The target is an HTH hxlR-type domain-containing protein from Bacteroidota.

Target sequence: MRKKQSTNFENEQFLFQVCELNSAIAMISGRWKSQIVYSISQGNNRFHLLQKELPNISETVLARQLKELETHAILVKQEIPDTVPVGIKYVLTNKGLDLVPILESLCDWGKLYEGGKEISACYTS

Starting minibinder: SPSTSPVESFYQFYQLFYAFVQDNLDNDGDYSPERVAELEYWLNNLDAIFDAAIAAIAAAADADAEEEASIRSLYRRFKALAEELLREAQ

Folding the sequences together gives this model.
Amino acid sequence: MRKKQSTNFENEQFLFQVCELNSAIAMISGRWKSQIVYSISQGNNRFHLLQKELPNISETVLARQLKELETHAILVKQEIPDTVPVGIKYVLTNKGLDLVPILESLCDWGKLYEGGKEISACYTS
Amino acid sequence: SPSTSPVESFYQFYQLFYAFVQDNLDNDGDYSPERVAELEYWLNNLDAIFDAAIAAIAAAADADAEEEASIRSLYRRFKALAEELLREAQ
Repeated sequence: MRKKQSTNFENEQFLFQVCELNSAIAMISGRWKSQIVYSISQGNNRFHLLQKELPNISETVLARQLKELETHAILVKQEIPDTVPVGIKYVLTNKGLDLVPILESLCDWGKLYEGGKEISACYTS
Repeated sequence: SPSTSPVESFYQFYQLFYAFVQDNLDNDGDYSPERVAELEYWLNNLDAIFDAAIAAIAAAADADAEEEASIRSLYRRFKALAEELLREAQ
């Protein structure tokens, strides 16, 4: 099989694509961010619901993760109308919603190659 | 509109506190007087909202011991963190 020879243009396109991939991964990297996004998509859109669904996460770590996801515009806080005291929920933006099928595909890929271990994109214990 | 149950009010109050924590994680304890007043507001109202939630669970026909234990645990952690943040703001 012949060795493929790269040009400067092809090398620049590859490096540019790798930087964008790394940036996307960094937005959801770490132990908790992908699990938080997926859990919100499943209806766990309040702080106590997330804390319950993600065992062993501390409240301050969860608050930090949510702040980082909000900074990347993956989610926003939204008031729940006509509540006393005013309720707040986390809502995925269009950017966050577009991540959900990607995370589901990663979960499916992980299940396929983990040899029958129970693994999900939103949960590890 | 339907009134918020005491249990739901506790969860909403818990959520509001951690939304405040989320917004203030990088302040290094430098809270404005308005933010200190917010910490005091949450501490001053937490006990009543907690007591109402516990009373509502106890009054339910199918009193949920697991939910009661969960709310007691959340209350202790909420109160401890709010008191710590108030100390740091001084």

Every structure and every effect on binding described here comes from computation, not from measurement.

Round 1 puts Q12V into the starting binder, and predicted affinity falls sharply. Q12, on the binder's first helix, lies against the target loop residues T83, P85 and G87. The variant cannot be placed reliably on the target, so the cause is an inference: a short, branched valine may fit this loop poorly, and it favors a helix less than glutamine does.

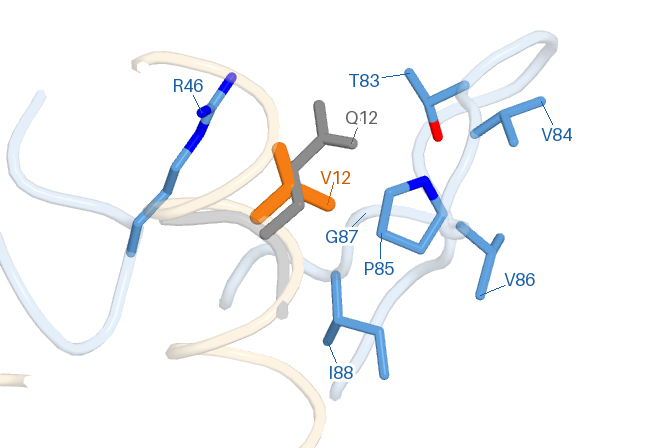
Q12V overlaid on the earlier pose near target T83, P85 and G87, with the old side chain gray, the new one orange and target residues blue. These views use one predicted model apiece and draw its polar contacts as dashes; the text goes by what most predictions agree on, which may be fewer bonds.

Round 2 tries D23H/E88Q, a far poorer predicted binder than the start. Binder D23 forms a salt bridge with target K77, though it also sits near the like-charged target E70, while binder E88 has no stable contact. The model finds no dependable pose for the variant. Loss of the salt bridge is a plausible cause, but the mutations are not tested separately.

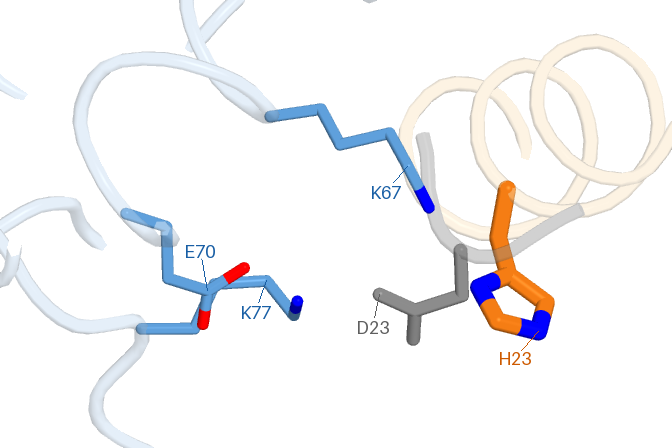
D23H overlaid on the earlier pose, with target K67, E70 and K77.

In round 3, L25G/R77F is predicted to be severely damaging. Binder L25, in a loop, rests on target A63, R64 and K67, and binder R77, on helix 3, pairs with target E59. Glycine removes the packing side chain and phenylalanine removes the charge. Either could explain why no convincing complex emerges.

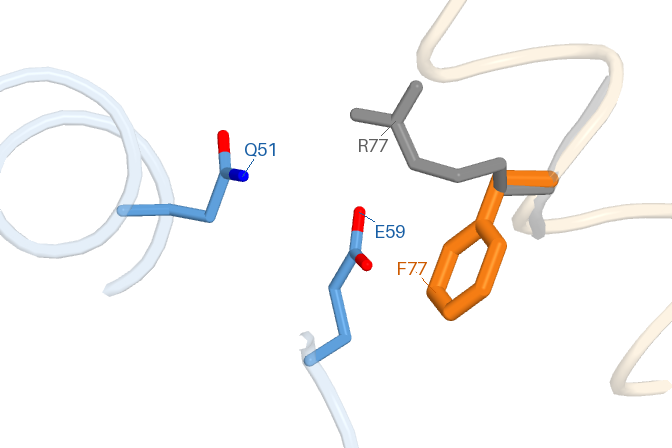
R77F superimposed on the earlier pose beside target Q51 and E59.

Round 4 introduces Y18W/A19S, and predicted affinity rises markedly. Binder Y18 touches target F47 and E59; the larger tryptophan keeps these contacts and extends to T60 and A63. Where binder A19 merely rests against target K77, serine hydrogen bonds to it. Elsewhere, binder Y14 gains contact with target Q51 and loses its hydrogen bond to E59, while binder F13 and Q15 stop packing against target P85 and F47, respectively. Broader packing, new hydrogen bonding or both may account for the gain. This variant becomes the current lead.

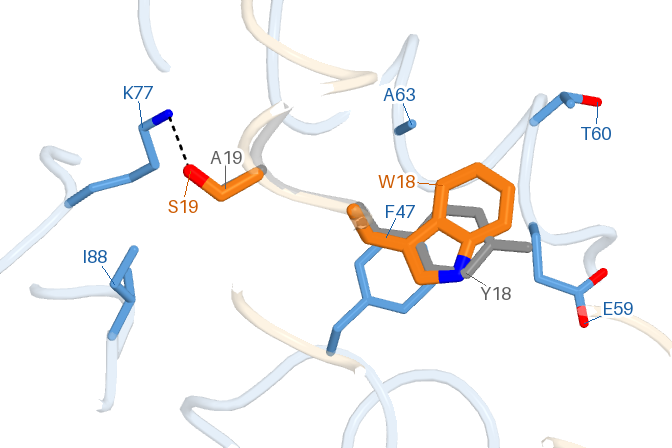
Y18W/A19S among target F47, E59, T60, A63 and K77.

Round 5 adds Q12K/E66W to the current lead, making it much less likely to bind, by the model. Binder E66 has no lasting target contact, whereas Q12 meets the target loop at T83, P85 and G87. The variant's placement is uncertain. As valine at position 12 also fares badly, the loop may prefer glutamine, although E66W could contribute.

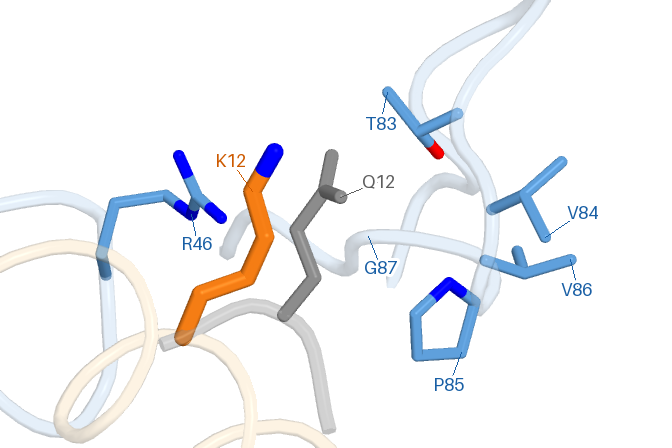
Q12K beside target R46 and the loop from T83 to G87.

With L25W/R77E in round 6, predicted affinity is far lower, and no reliable binding geometry is found. Tryptophan may be too bulky for the patch that binder L25 covers on target A63, R64 and K67. Reversing the charge of binder R77 would also turn its attraction to target E59 into repulsion.

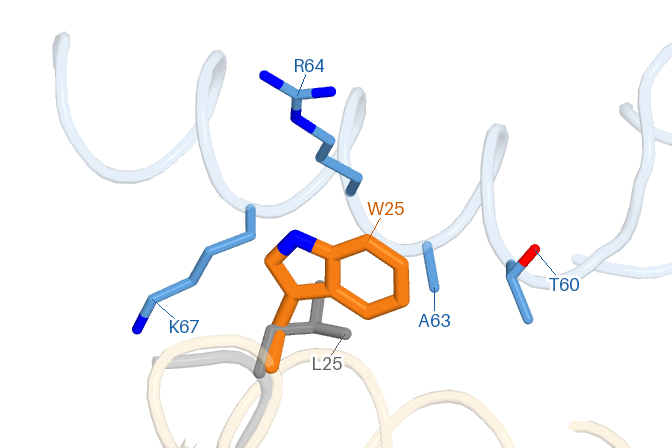
L25W with target T60, A63, R64 and K67.

Round 7 tests E8F/R77G, which is predicted to be highly damaging. In the current lead, binder E8 forms a salt bridge with target R46, as binder R77 does with target E59. Neither replacement can pair that way, and glycine may also loosen helix 3. Without a trustworthy pose or single mutants, these effects cannot be separated.

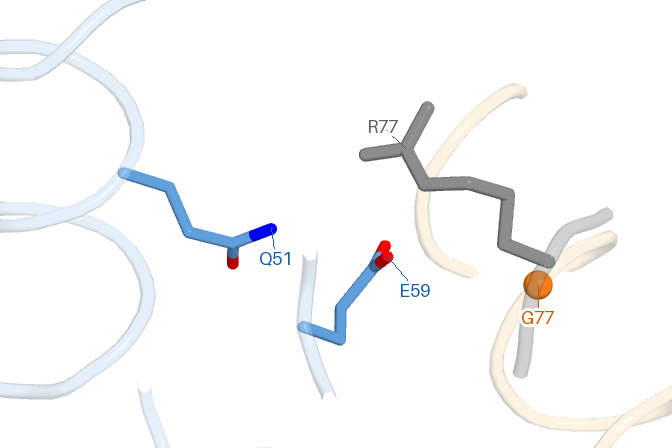
R77G laid over the earlier pose, next to target Q51 and E59.

Round 8, L16M/S19R, gives a much poorer predicted binder. Binder L16 makes a hydrophobic contact with target V86, and binder S19 hydrogen bonds to target K77. The new contacts are unresolved, but arginine would bring a long, positive side chain up to that lysine, and flexible methionine may fit less snugly than leucine.

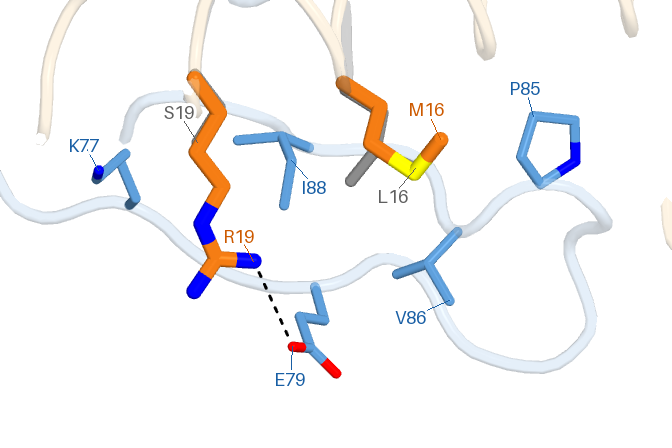
L16M/S19R near target K77, E79, V86 and I88.

In round 9 the mutations are L16W/W18K, and predicted affinity falls steeply. The model cannot settle on a bound arrangement. Lysine gives up the broad ring that binder W18 lays across target F47, E59, T60 and A63, while tryptophan at binder position 16 may crowd target V86.

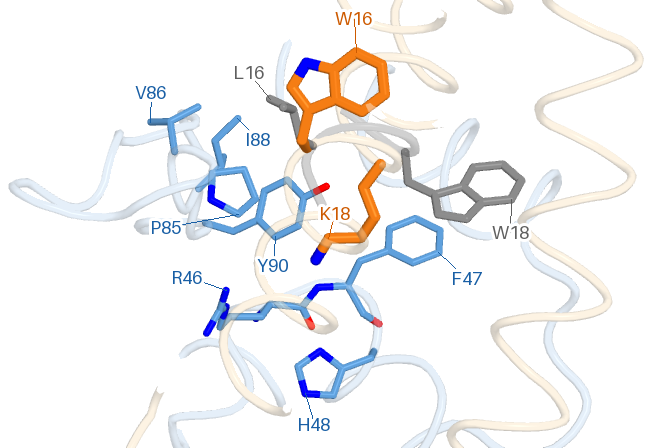
L16W/W18K overlaid on the earlier pose, with target F47, P85, V86 and I88.

Round 10 makes the single mutation L25H, and the design is far less likely to bind, by the model. No dependable pose results. Leucine probably suits the nonpolar surface formed by target A63 and the side-chain stems of R64 and K67 better than a polar ring does.

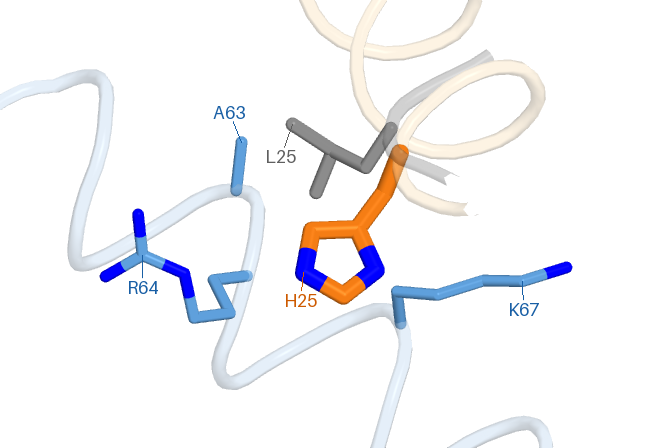
L25H beside target A63, R64 and K67.

Round 11 tries L25Y, and predicted affinity is lower than the current lead's. The tyrosine still touches target R64 but loses leucine's contacts with A63 and K67. Together with the histidine result, this suggests that a compact aliphatic side chain fits here better than a flat ring.

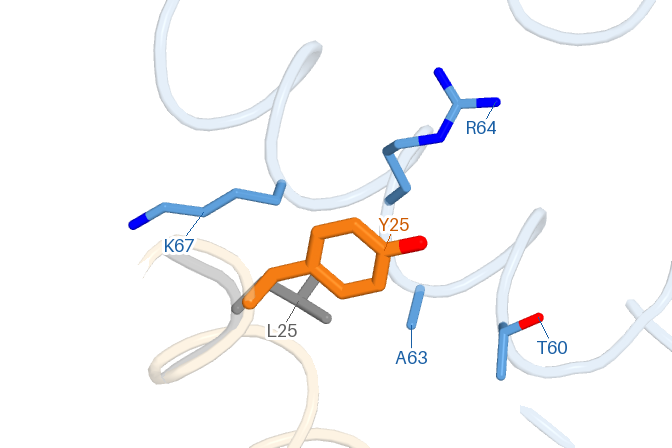
L25Y shown with target T60, A63, R64 and K67.

In round 12, Q15D is predicted to be strongly advantageous. Binder Q15 hydrogen bonds to the target's F47 backbone and to Y90, and lies against I88 and Y90. Aspartate instead forms a salt bridge with target R46, nestles against F47 and H48, and hydrogen bonds to the backbone and side chain of H48. A short, negative side chain appears well matched to this cluster of positive charge and hydrogen bond donors. Nearby, binder F13 regains target P85, binder Y14 trades target Q51 for a hydrogen bond to E59, and binder S19 reaches target I88. Q15D joins the current lead.

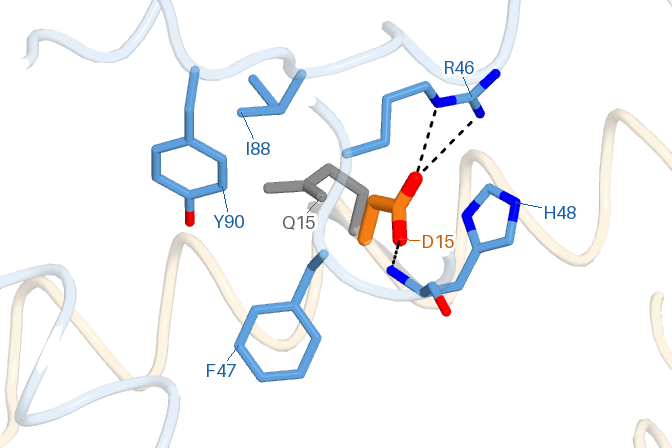
Q15D among target R46, F47, H48, I88 and Y90.

Round 13 brings W42F/S70R, a better predicted binder. Binder position 42, on helix 2, has no persistent target contact before or after. S70 on helix 3 has none either, but arginine is long enough to hydrogen bond to target Q51 and the H48 backbone and to lie along K52. Binder Y14 also gains packing against target E59, while binder Q22 slips off target A63. The arginine's contacts are the likelier explanation, though W42F could act through the binder's fold. Both mutations are carried forward.

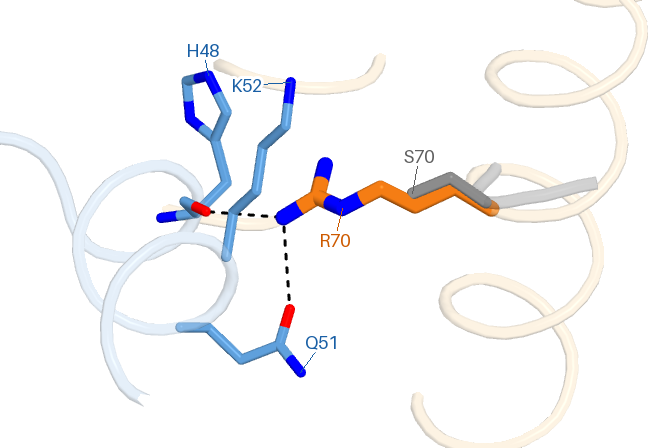
S70R with target H48, Q51 and K52.

Round 14 tests W18Y/R70F, and predicted affinity is about unchanged. Tyrosine retains target F47 and E59 but lets go of T60 and A63. Phenylalanine stays against target K52 without arginine's hydrogen bonds. Binder S19 gains packing on target K77, and binder D23 is no longer close to the negative target E70, which may offset the losses. The current lead stays.

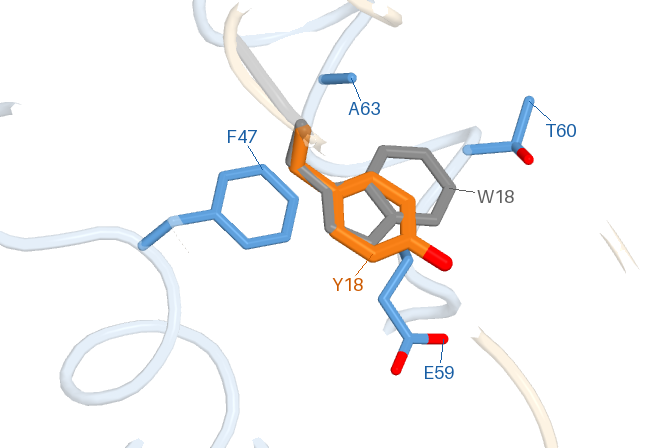
W18Y beside target F47, E59, T60 and A63.

Y11T/W18Y, in round 15, is predicted to be tolerated, with no gain to displace the current lead. Threonine touches target H48 as binder Y11 does, Y18 again covers only target F47 and E59, and binder E8 loses its salt bridge to target R46. Tryptophan's extra reach thus seems dispensable in this background, which cautions against crediting it alone for round 4.

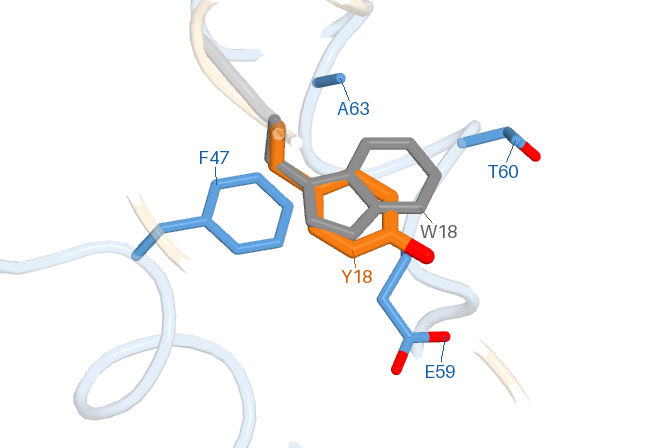
W18Y with the surrounding target residues F47, E59, T60 and A63.

Round 16 introduces Y11R/Q22R, and the design is about as likely to bind, by the model. Binder R11 maintains contact with target H48. Binder Q22 hydrogen bonds to target E70 and Y90; arginine instead makes a salt bridge with E70 and lies against A63, L66, K67 and Y90. It also brings positive charge near target K77, which loses a backbone hydrogen bond with binder S19. Gains and costs may cancel, and the current lead is kept.

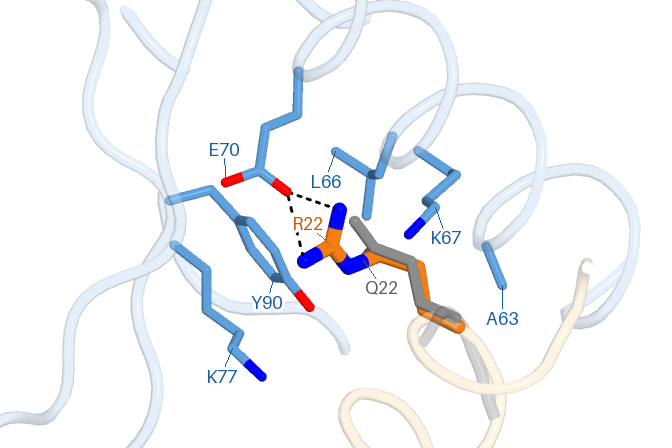
Q22R among target A63, L66, K67, E70, K77 and Y90.

Round 17 tries L16P/D23E, and predicted affinity falls. Proline touches target P85 in place of leucine's V86 and I88, and binder Q12 loses its hold on target T83 and P85. Glutamate keeps the salt bridge to target K77 and adds one to K67, while remaining near E70. Other new contacts, including binder Y41 on target P85, do not make up the difference. Proline may distort helix 1, though its effect is not isolated.

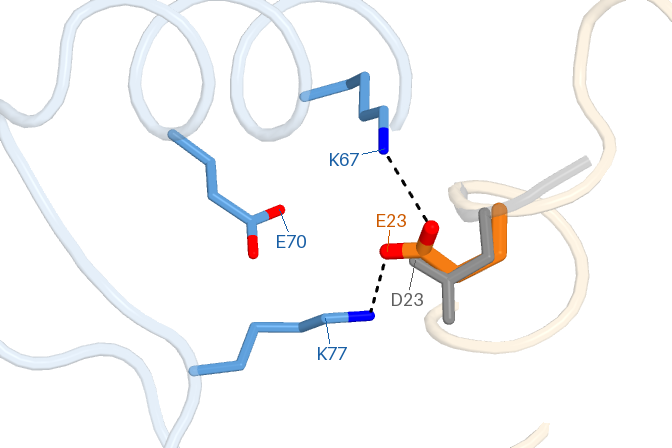
D23E next to target K67, E70 and K77.

The best design of the series is the round 13 variant, which carries Q15D/Y18W/A19S/W42F/S70R. It is a far better predicted binder than the start, and its interface is modelled with confidence.

Final sequence: SPSTSPVESFYQFYDLFWSFVQDNLDNDGDYSPERVAELEYFLNNLDAIFDAAIAAIAAAADADAEEEARIRSLYRRFKALAEELLREAQ

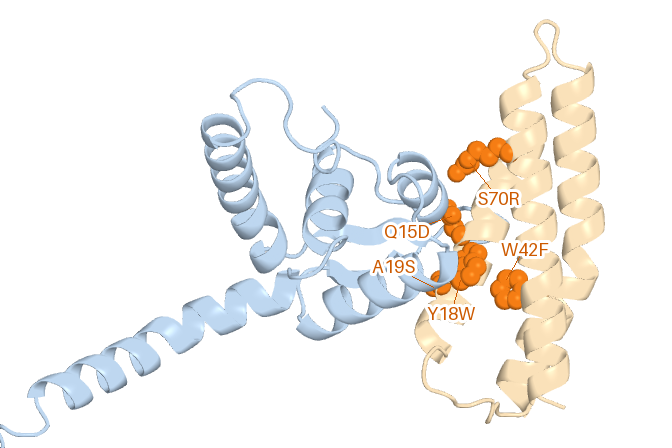
The whole final complex, with the target pale blue, the binder pale orange and the side chains that differ from the start as orange spheres.

The predictions favor a binder whose first helix carries most of the interface. The clearest single gain comes from aspartate at binder position 15, facing target R46 and H48. An aromatic ring at 18, over target F47 and E59, does well together with a small hydrogen-bonding serine at 19, beside target K77. Single mutations also support glutamine at 12 against the target's T83 to G87 loop, and leucine at 25 on target A63, R64 and K67.

Evidence from paired mutations is less direct, but it favors keeping binder L16 on target V86, an acid at binder 23 for target K77, and binder R77 for target E59. Arginine at binder 70 extends the interface, although phenylalanine is tolerated there alongside W18Y. Binder positions 11 and 22 also show some latitude.

The predictions argue against valine at binder position 12 and rings at 25. More tentatively, they disfavor glycine at 25, positive charge at 12, 18 or 19, proline at 16, and loss of the positive charge at 77.